Side-chain changes in a nanobody against a bacterial lyase

The starting design is a 123-residue nanobody (VHH), modelled with its CDR3 loop lying against strands and neighbouring loops of a bacterial lyase. All structures and binding outcomes described here come from computation, not measurement.

The target sequence, which may be a single domain of the enzyme: MAIDVRGVAPLLQVFDMPRAIAFYRDRLGFELVNASAPGDECNWCMLRLGGAWLMLNTAYDPDDERPASPDPARQAAHRDTGLFFECPDVDAAFAHLRAQGIDVAPPKIAPYGMKQLYVVDPDGFELCFQHHA

The starting nanobody: EVQLVESGGGLVQAGGSLRLFCAASGFTSDDYTDSWLRQAPGKRREWVALIDDDGSTKYADSVKDRFTISRDNAKNTVSLQMNSLKPEDTAIYFCARAELVRIGFFLLNKYYWGQGTQVTVSS

The predicted pose of the binder on its target:
């Protein structure tokens, strides 16, 4: 094999690390398995949910001034990236997200036979929990 | 369960000395780097000193020649000797360990942190 890999962890650039960690760890149930600093004020962290891995990084240079609010154009552009999760019980995932106060539309079956639940994170990244219907 | 516990902080006059200790327990790897970091009120956490698994040390410019990091493998402790203390050394000091471990499919440094110990240097 030309390139021998063992896995992948997408790196998401986030505006506000405490807010992003609250979304992924506290509301979605990801486990925070590694971080560049204690608590939720780190510059970088690694999260896990089942077999899925992702990393969060602050969108700003550590030495640079962070703006008061996120750039709406940047957040809108993040919708070009979708994270798809194999999820054997999408209805249970929907119930969980609603119980966590996340306003999501009910799952829908796509024309190609996938039952899909979409949610957008605080920075505009789109997540889809799905299985074949 | 892994744990890092700092001790030895306190109030000291400028020009004085203080020794911090970090007790490590529950770790299983021999491949790690220990560090001291500090955070003054209203400031970002900054790196102070490190000691790697072969005993090599490195220091931030602001503390070089005044602070000495050392490790006692028999007691499983890391210490920071702080001499010629200045008011600007006032901070919460944190012990940290970067341990090379396998997390899922990844072999990478996992970071662990102590709760911190306060050092206050009065003029």
């Amino acid at each position: 094999m030309a390139i021998d890999v063992r896995g992948v962890a997408p790196l998401l650039q986030v505006f506000d690390m405490p807010r992003a960690i609250a979304f992924y760890r506290d509301r979605l149930g990801f486990e925070l398995v590694n971080a560049s600093a204690p608590g939720d004020e780190c510059n970088w962290c690694m999260l896990r949910l089942g077999g899925a891995w992702l990393m969060l990084n602050t969108a700003y240079d550590p030495d640079d001034e962070r703006p008061a609010s996120p750039d709406p154009a940047r957040q809108a552009a993040h919708r070009d990236t979708g994270l798809f999760f194999e999820c054997p019980d999408v209805d249970a995932a929907f119930a969980h997200l609603r119980a966590q106060g996340i306003d999501v539309a009910p799952p829908k079956i796509a024309p190609y036979g996938m039952k899909q639940l979409y949610v957008v994170d605080p920075d505009g990244f789109e997540l889809c929990f799905q299985h074949h219907a | 369960e892994v744990q890092l516990v700092e001790s030895g902080g306190g109030l000291v006059q400028a020009g004085g000395s203080l020794r911090l200790f970090c007790a490590a327990s529950g770790f299983t790897s021999d491949d790690y780097t220990d560090s001291w970091l500090r955070q003054a009120p209203g400031k970002r956490r900054e790196w102070v000193a490190l000691i790697d698994d072969d005993g090599s040390t490195k220091y931030a410019d602001s503390v070089k020649d005044r602070f000495t990091i050392s490790r006692d493998n028999a007691k499983n402790t890391v210490s920071l000797q702080m001499n010629s203390l200045k008011p600007e050394d006032t901070a919460i000091y944190f012990c940290a360990r970067a341990e090379l471990v396998r997390i899922g499919f990844f072999l990478l440094n996992k970071y662990y942190w102590g709760q911190g110990t306060q050092v206050t240097v009065s003029s």

Residues are numbered sequentially along each chain, not by an antibody scheme. In CDR3, Phe106 rests against target Val8, Ala9, Met46 and Trp53. Around it, Ile103 meets target Val33 and Trp53, Phe105 meets target Arg6, and Leu108 meets target Met46. The backbones of binder Asn109 and Tyr111 hydrogen-bond to target Asn34, while Lys110 lies against that residue and bonds to the backbone of target Val33.

The framework also takes part. Its Trp113 covers target Ser36, Ala37 and Pro38, and its Arg45 touches the same proline. Its Arg44 bonds to the backbone of target Pro62 and forms a salt bridge with target Asp63. Each round alters the template, meaning the best design so far.

Round 1 combines G104Y/F106H/K110H, and predicted binding is greatly reduced. The variant has no reliable pose, so only the old contacts offer clues. Histidine is more polar than the phenylalanine it replaces on the hydrophobic patch, and may be too short to keep the hydrogen bond of Lys110. Tyrosine adds bulk where Gly104 only grazes target Trp53. Any of these could be responsible, and none is kept.

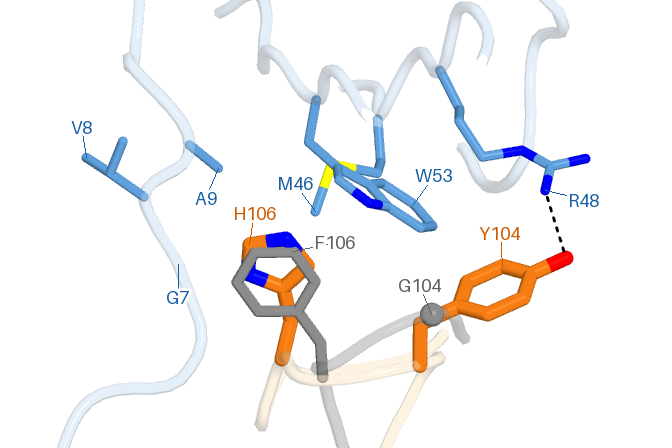
F106H and G104Y near target Val8, Ala9, Met46 and Trp53, with old side chains in gray, new ones in orange and target residues in blue. Dashes in these pictures mark polar contacts in a single prediction; a bond that most other predictions lack is treated as absent in the text.

Round 2 tries Y111V alone, which ranks far worse and is dropped. Tyr111 bonds to target Asn34 through its backbone, something valine could also do, yet the nanobody no longer docks convincingly. That bond therefore does not explain the loss. The aromatic ring may help hold this end of CDR3 in shape.

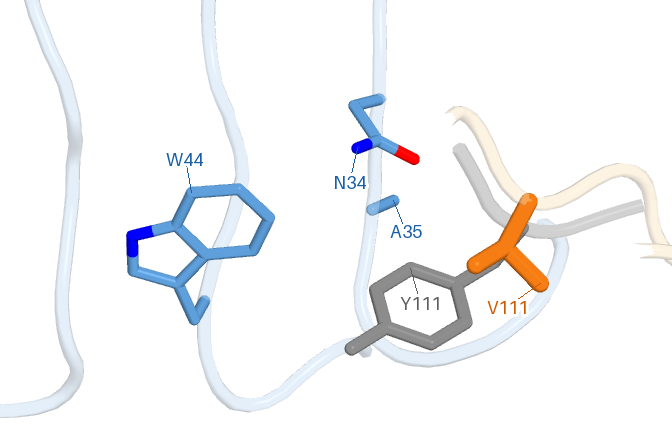
Y111V beside target Asn34, Ala35 and Trp44.

In round 3, F105P/N109K/Y111F is predicted to strengthen binding and becomes the template. Pro105 keeps the contact with target Arg6 and adds Gly7 and Trp53, while neighbouring Phe106 also reaches target Gly7. Positions 109 and 111 retain their backbone bonds to target Asn34, and Phe111 touches target Ser36. Proline restricts the backbone and may settle the loop against the patch, although this round cannot divide the credit among the substitutions.

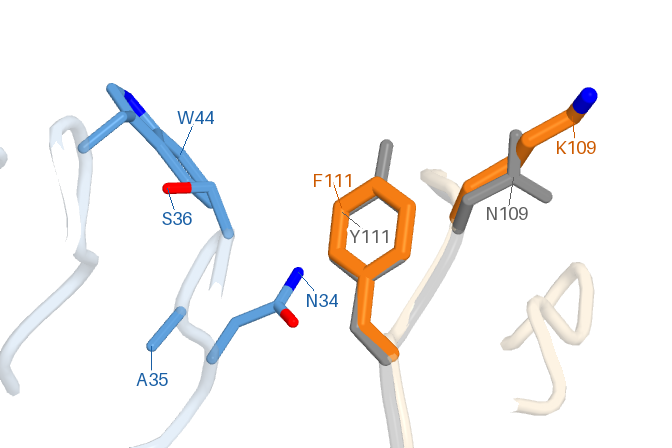
Y111F and N109K alongside target Asn34, Ala35, Ser36 and Trp44.

Round 4 introduces I103Y/F106R/K109H/K110W. Predicted binding is much weaker, and no dependable binding mode emerges. Arginine brings a charge to the nonpolar site of Phe106, tyrosine may crowd the place of Ile103 against target Val33 and Trp53, and tryptophan is unlikely to reproduce the hydrogen bond of Lys110. These possible causes cannot be separated, and the template stands.

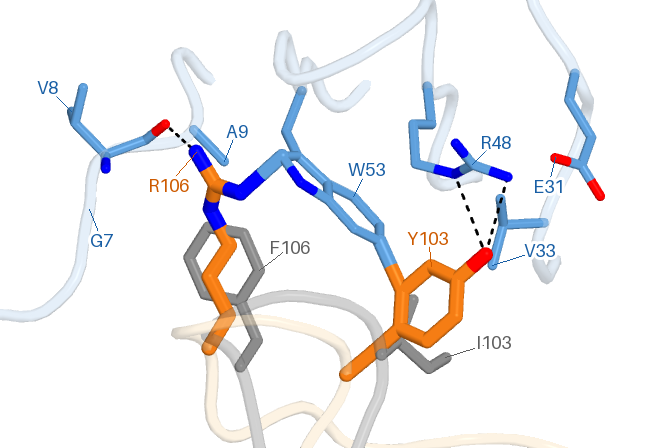
F106R and I103Y among target Val8, Ala9, Val33 and Trp53.

With S56D/V101T/K110P, round 5 ranks far below the template and is discarded. The variant's placement is uncertain. Neither Ser56 in CDR2 nor Val101 in CDR3 steadily touches the target in the template, so suspicion falls on position 110. Proline there cannot donate a hydrogen bond to target Val33 and could distort the stretch that binds target Asn34, though the other substitutions may contribute.

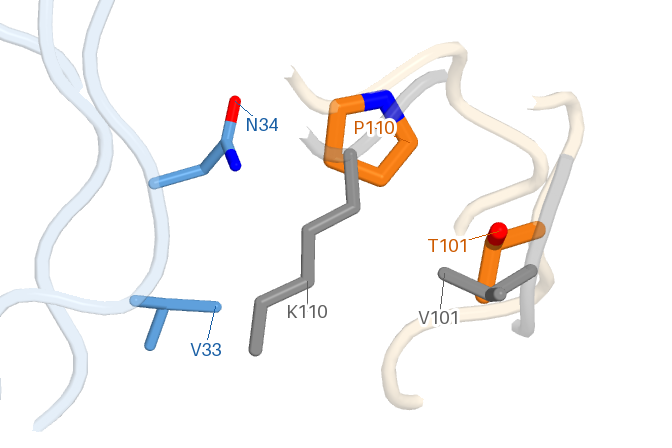
K110P and V101T with target Val33 and Asn34.

Round 6 makes the single substitution L108M, and predicted binding is improved. Where leucine touches only target Met46, methionine reaches both Met46 and Trp44. Its longer, unbranched side chain probably follows this surface better, and sulfur often sits favorably against aromatic rings. Met108 joins the template.

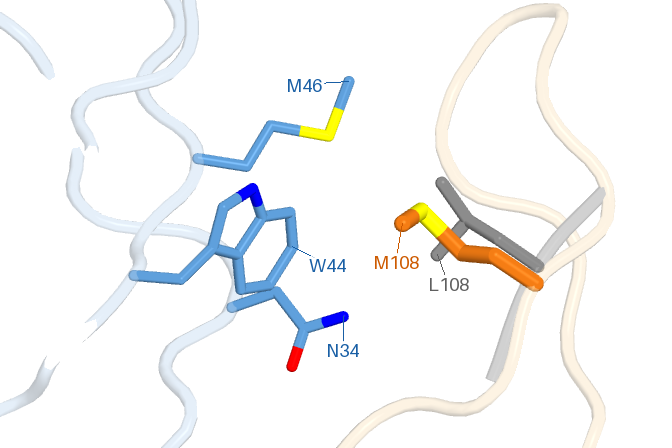
L108M next to target Asn34, Trp44 and Met46.

Round 7 tests F106D/M108L/K109E, which is predicted to weaken binding sharply. No trustworthy pose remains to inspect. Aspartate at 106 would replace a broad hydrophobic contact with a small charged group that is costly to bury, and leucine at 108 reverses the previous gain. The effect of glutamate at 109 is unknown, and the set is rejected.

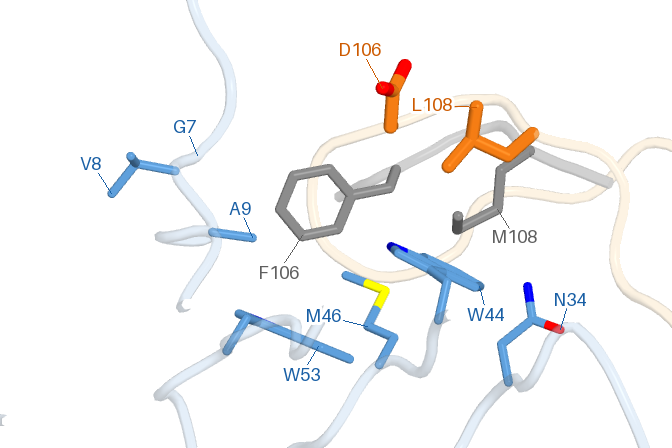
F106D and M108L laid onto the template's pose, near target Val8, Trp44, Met46 and Trp53.

In round 8, G104N/F106Y/F111I ranks much worse, leaving the template as it is. The complex cannot be modelled with confidence. Tyrosine adds only a hydroxyl to Phe106, but that group may fit poorly on the nonpolar patch. Alternatively, the loop may need the flexibility of Gly104, or isoleucine at 111 may share the drawback of valine, another beta-branched residue without a ring.

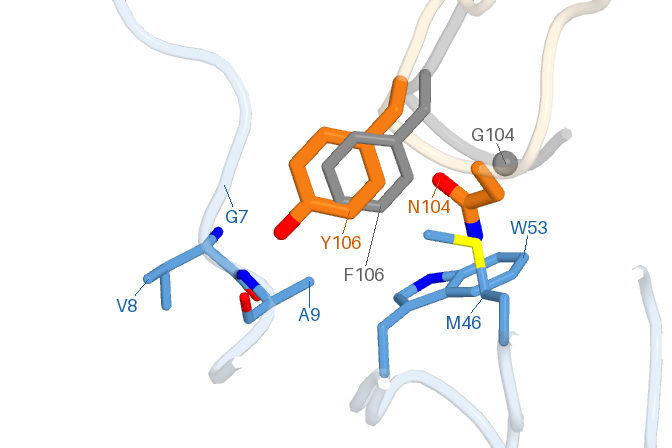
F106Y and G104N near target Gly7, Val8, Ala9, Met46 and Trp53.

Round 9 brings P105N/F106T/F111T, and predicted binding falls steeply. The variant finds no clear position on the target and is set aside. It gives up the proline that meets target Arg6 and Trp53, along with the rings at 106 and 111. Small polar side chains probably cannot replace so much hydrophobic surface.

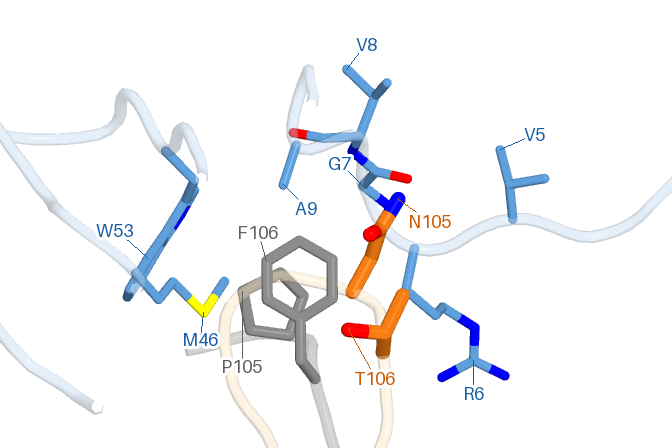
F106T and P105N superimposed on the template's pose, with target Arg6, Val8, Met46 and Trp53.

M108V, in round 10, is predicted to weaken binding. Valine loses the contacts with target Trp44 and Met46 and merely brushes Asn34, while binder Ile103 also loses its contact with that asparagine. Since valine, leucine and methionine are all hydrophobic, reach seems to be what distinguishes them here. Met108 stays.

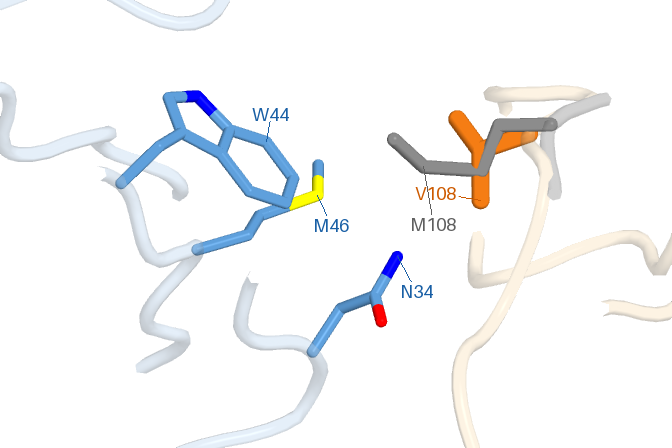
M108V beside target Asn34, Trp44 and Met46.

Round 11 restores a starting residue with F111Y, and predicted binding is essentially unchanged. Both residues make the backbone bond to target Asn34, so the hydroxyl appears to matter little. This suggests that the gain in round 3 owes more to position 105 or 109. The template keeps Phe111.

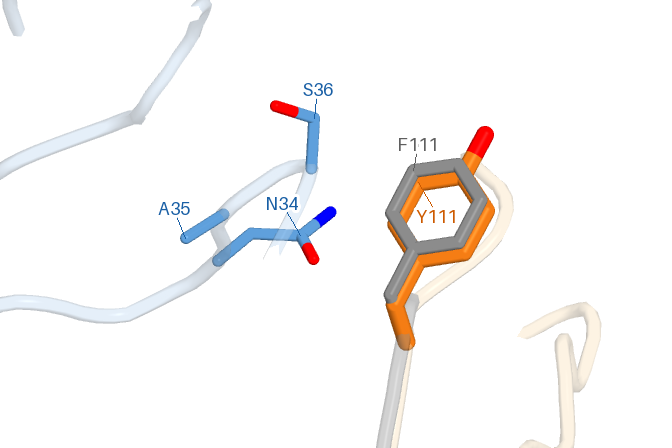
F111Y with target Asn34, Ala35 and Ser36.

Round 12 applies I103L/P105N/K109V/F111R and ranks far worse. Much of the interface nevertheless survives: Val109 and Arg111 keep the backbone bonds to target Asn34, and Arg111 touches target Ser36. Leu103 holds target Val33 and Trp53 but loses Asn34. Asn105 gains a hydrogen bond to the backbone of target Arg6 but leaves Trp53. These modest shifts do not fully explain so large a drop, which may reflect a less stable loop shape. Nothing is carried forward.

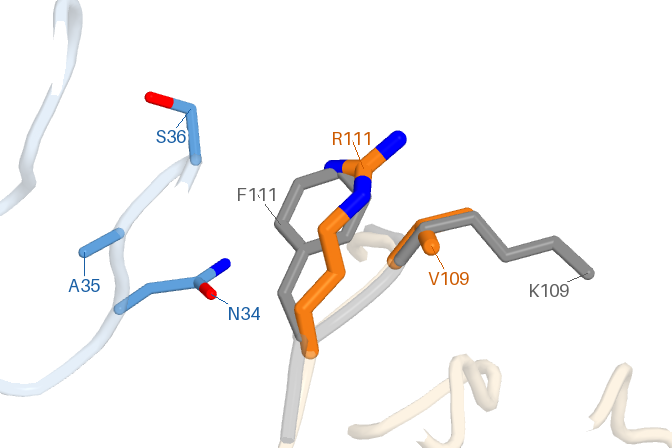
F111R and K109V along target Asn34, Ala35 and Ser36.

In round 13, L107R ranks about level with the template and is not adopted. Although position 107 lies between interface residues, neither side chain makes lasting contact with the target, which probably explains why a charge is tolerated. Elsewhere, binder Arg44 loses its packing against target Asp63 at no evident cost.

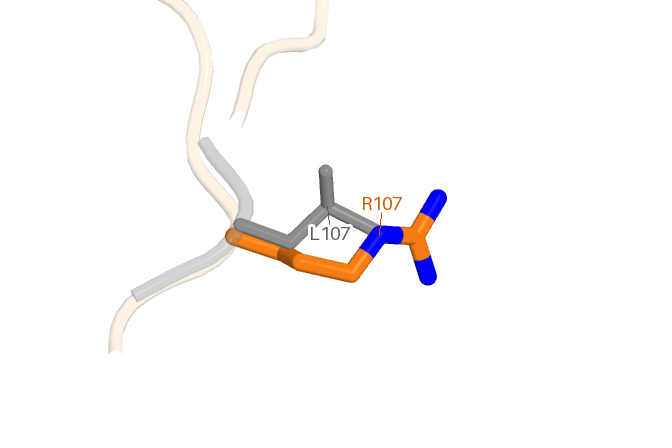
L107R, with no target residue near enough to be drawn.

Round 14 combines T33Y/E99A/R102E/L107R. Predicted binding is stronger, and all four enter the template. None of these positions, 33 in CDR1 and the rest in CDR3, steadily touches the target before or after, so direct contacts offer no explanation. A change in loop conformation or charge distribution is possible. Because L107R alone is neutral, the gain presumably needs at least one of the others.

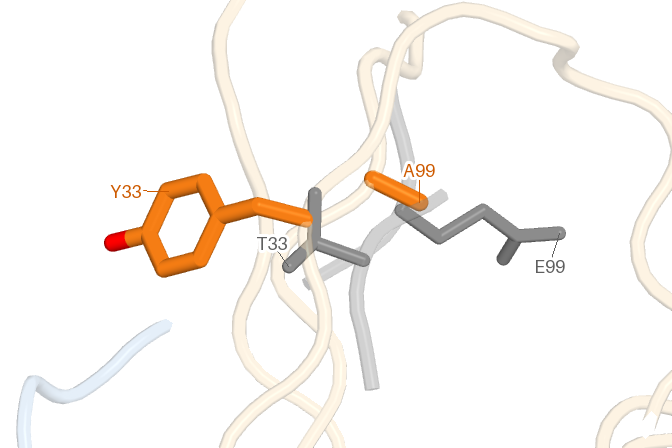
T33Y and E99A, with no target residue within drawing distance.

Round 15 tries Y33D/M108L/K109N, and predicted binding is reduced. Leu108 keeps target Met46 but loses Trp44, Asn109 preserves the backbone bond to target Asn34, and binder position 33 stays out of steady contact. The lost tryptophan contact is a plausible cause, in line with round 6, although the other substitutions may share in the result. The template is retained.

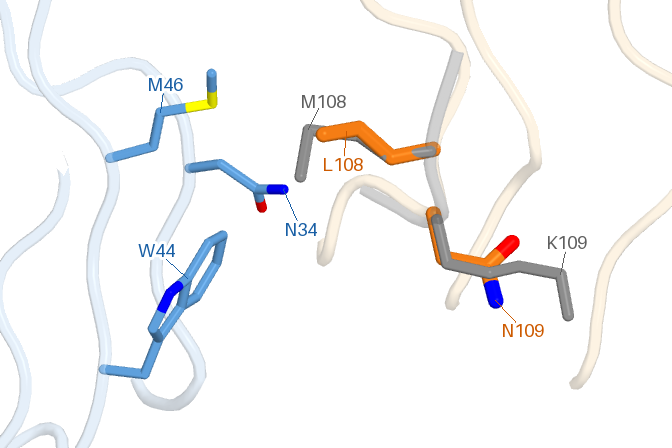
M108L and K109N near target Asn34, Trp44 and Met46.

The best design overall is the one from round 14, carrying T33Y/E99A/R102E/F105P/L107R/L108M/N109K/Y111F. It ranks far better than the start, and its interface is predicted with moderate confidence.

Its sequence is: EVQLVESGGGLVQAGGSLRLFCAASGFTSDDYYDSWLRQAPGKRREWVALIDDDGSTKYADSVKDRFTISRDNAKNTVSLQMNSLKPEDTAIYFCARAALVEIGPFRMKKFYWGQGTQVTVSS

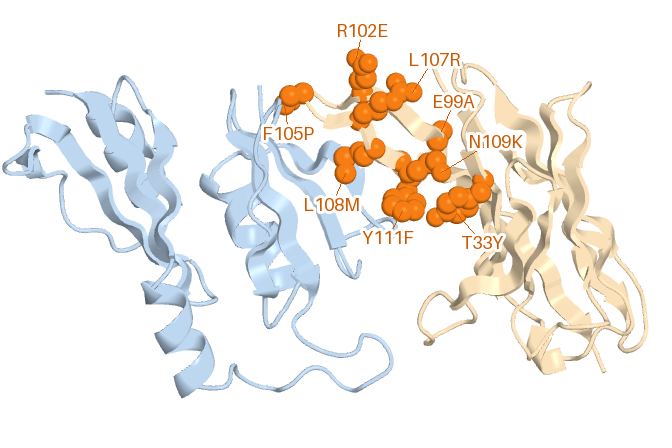
The final complex, with the target in pale blue, the binder in pale orange and side chains that differ from the start as orange spheres.

Against this target, the predictions favor a hydrophobic CDR3 face built around Phe106, which contacts target Gly7, Val8, Ala9, Met46 and Trp53. Binder Ile103 and Pro105 join it at that tryptophan. Methionine is the best residue tried at 108, apparently because it spans target Trp44 and Met46. Binder residues 109 to 111 supply hydrogen bonds to target Val33 and Asn34, and the favored designs keep lysine at 110 and either phenylalanine or tyrosine at 111. Framework Arg44, Arg45 and Trp113 complete the interface but are never varied.

The predictions argue against shortening the side chain at 108 or removing the ring at 111. Every variant that replaces Ile103, Gly104, Phe106 or Lys110 also ranks far worse, though always alongside other substitutions. They therefore favor preserving this core and keeping polar or charged groups out of position 106, while leaving room for change at some positions without steady contact, such as 107.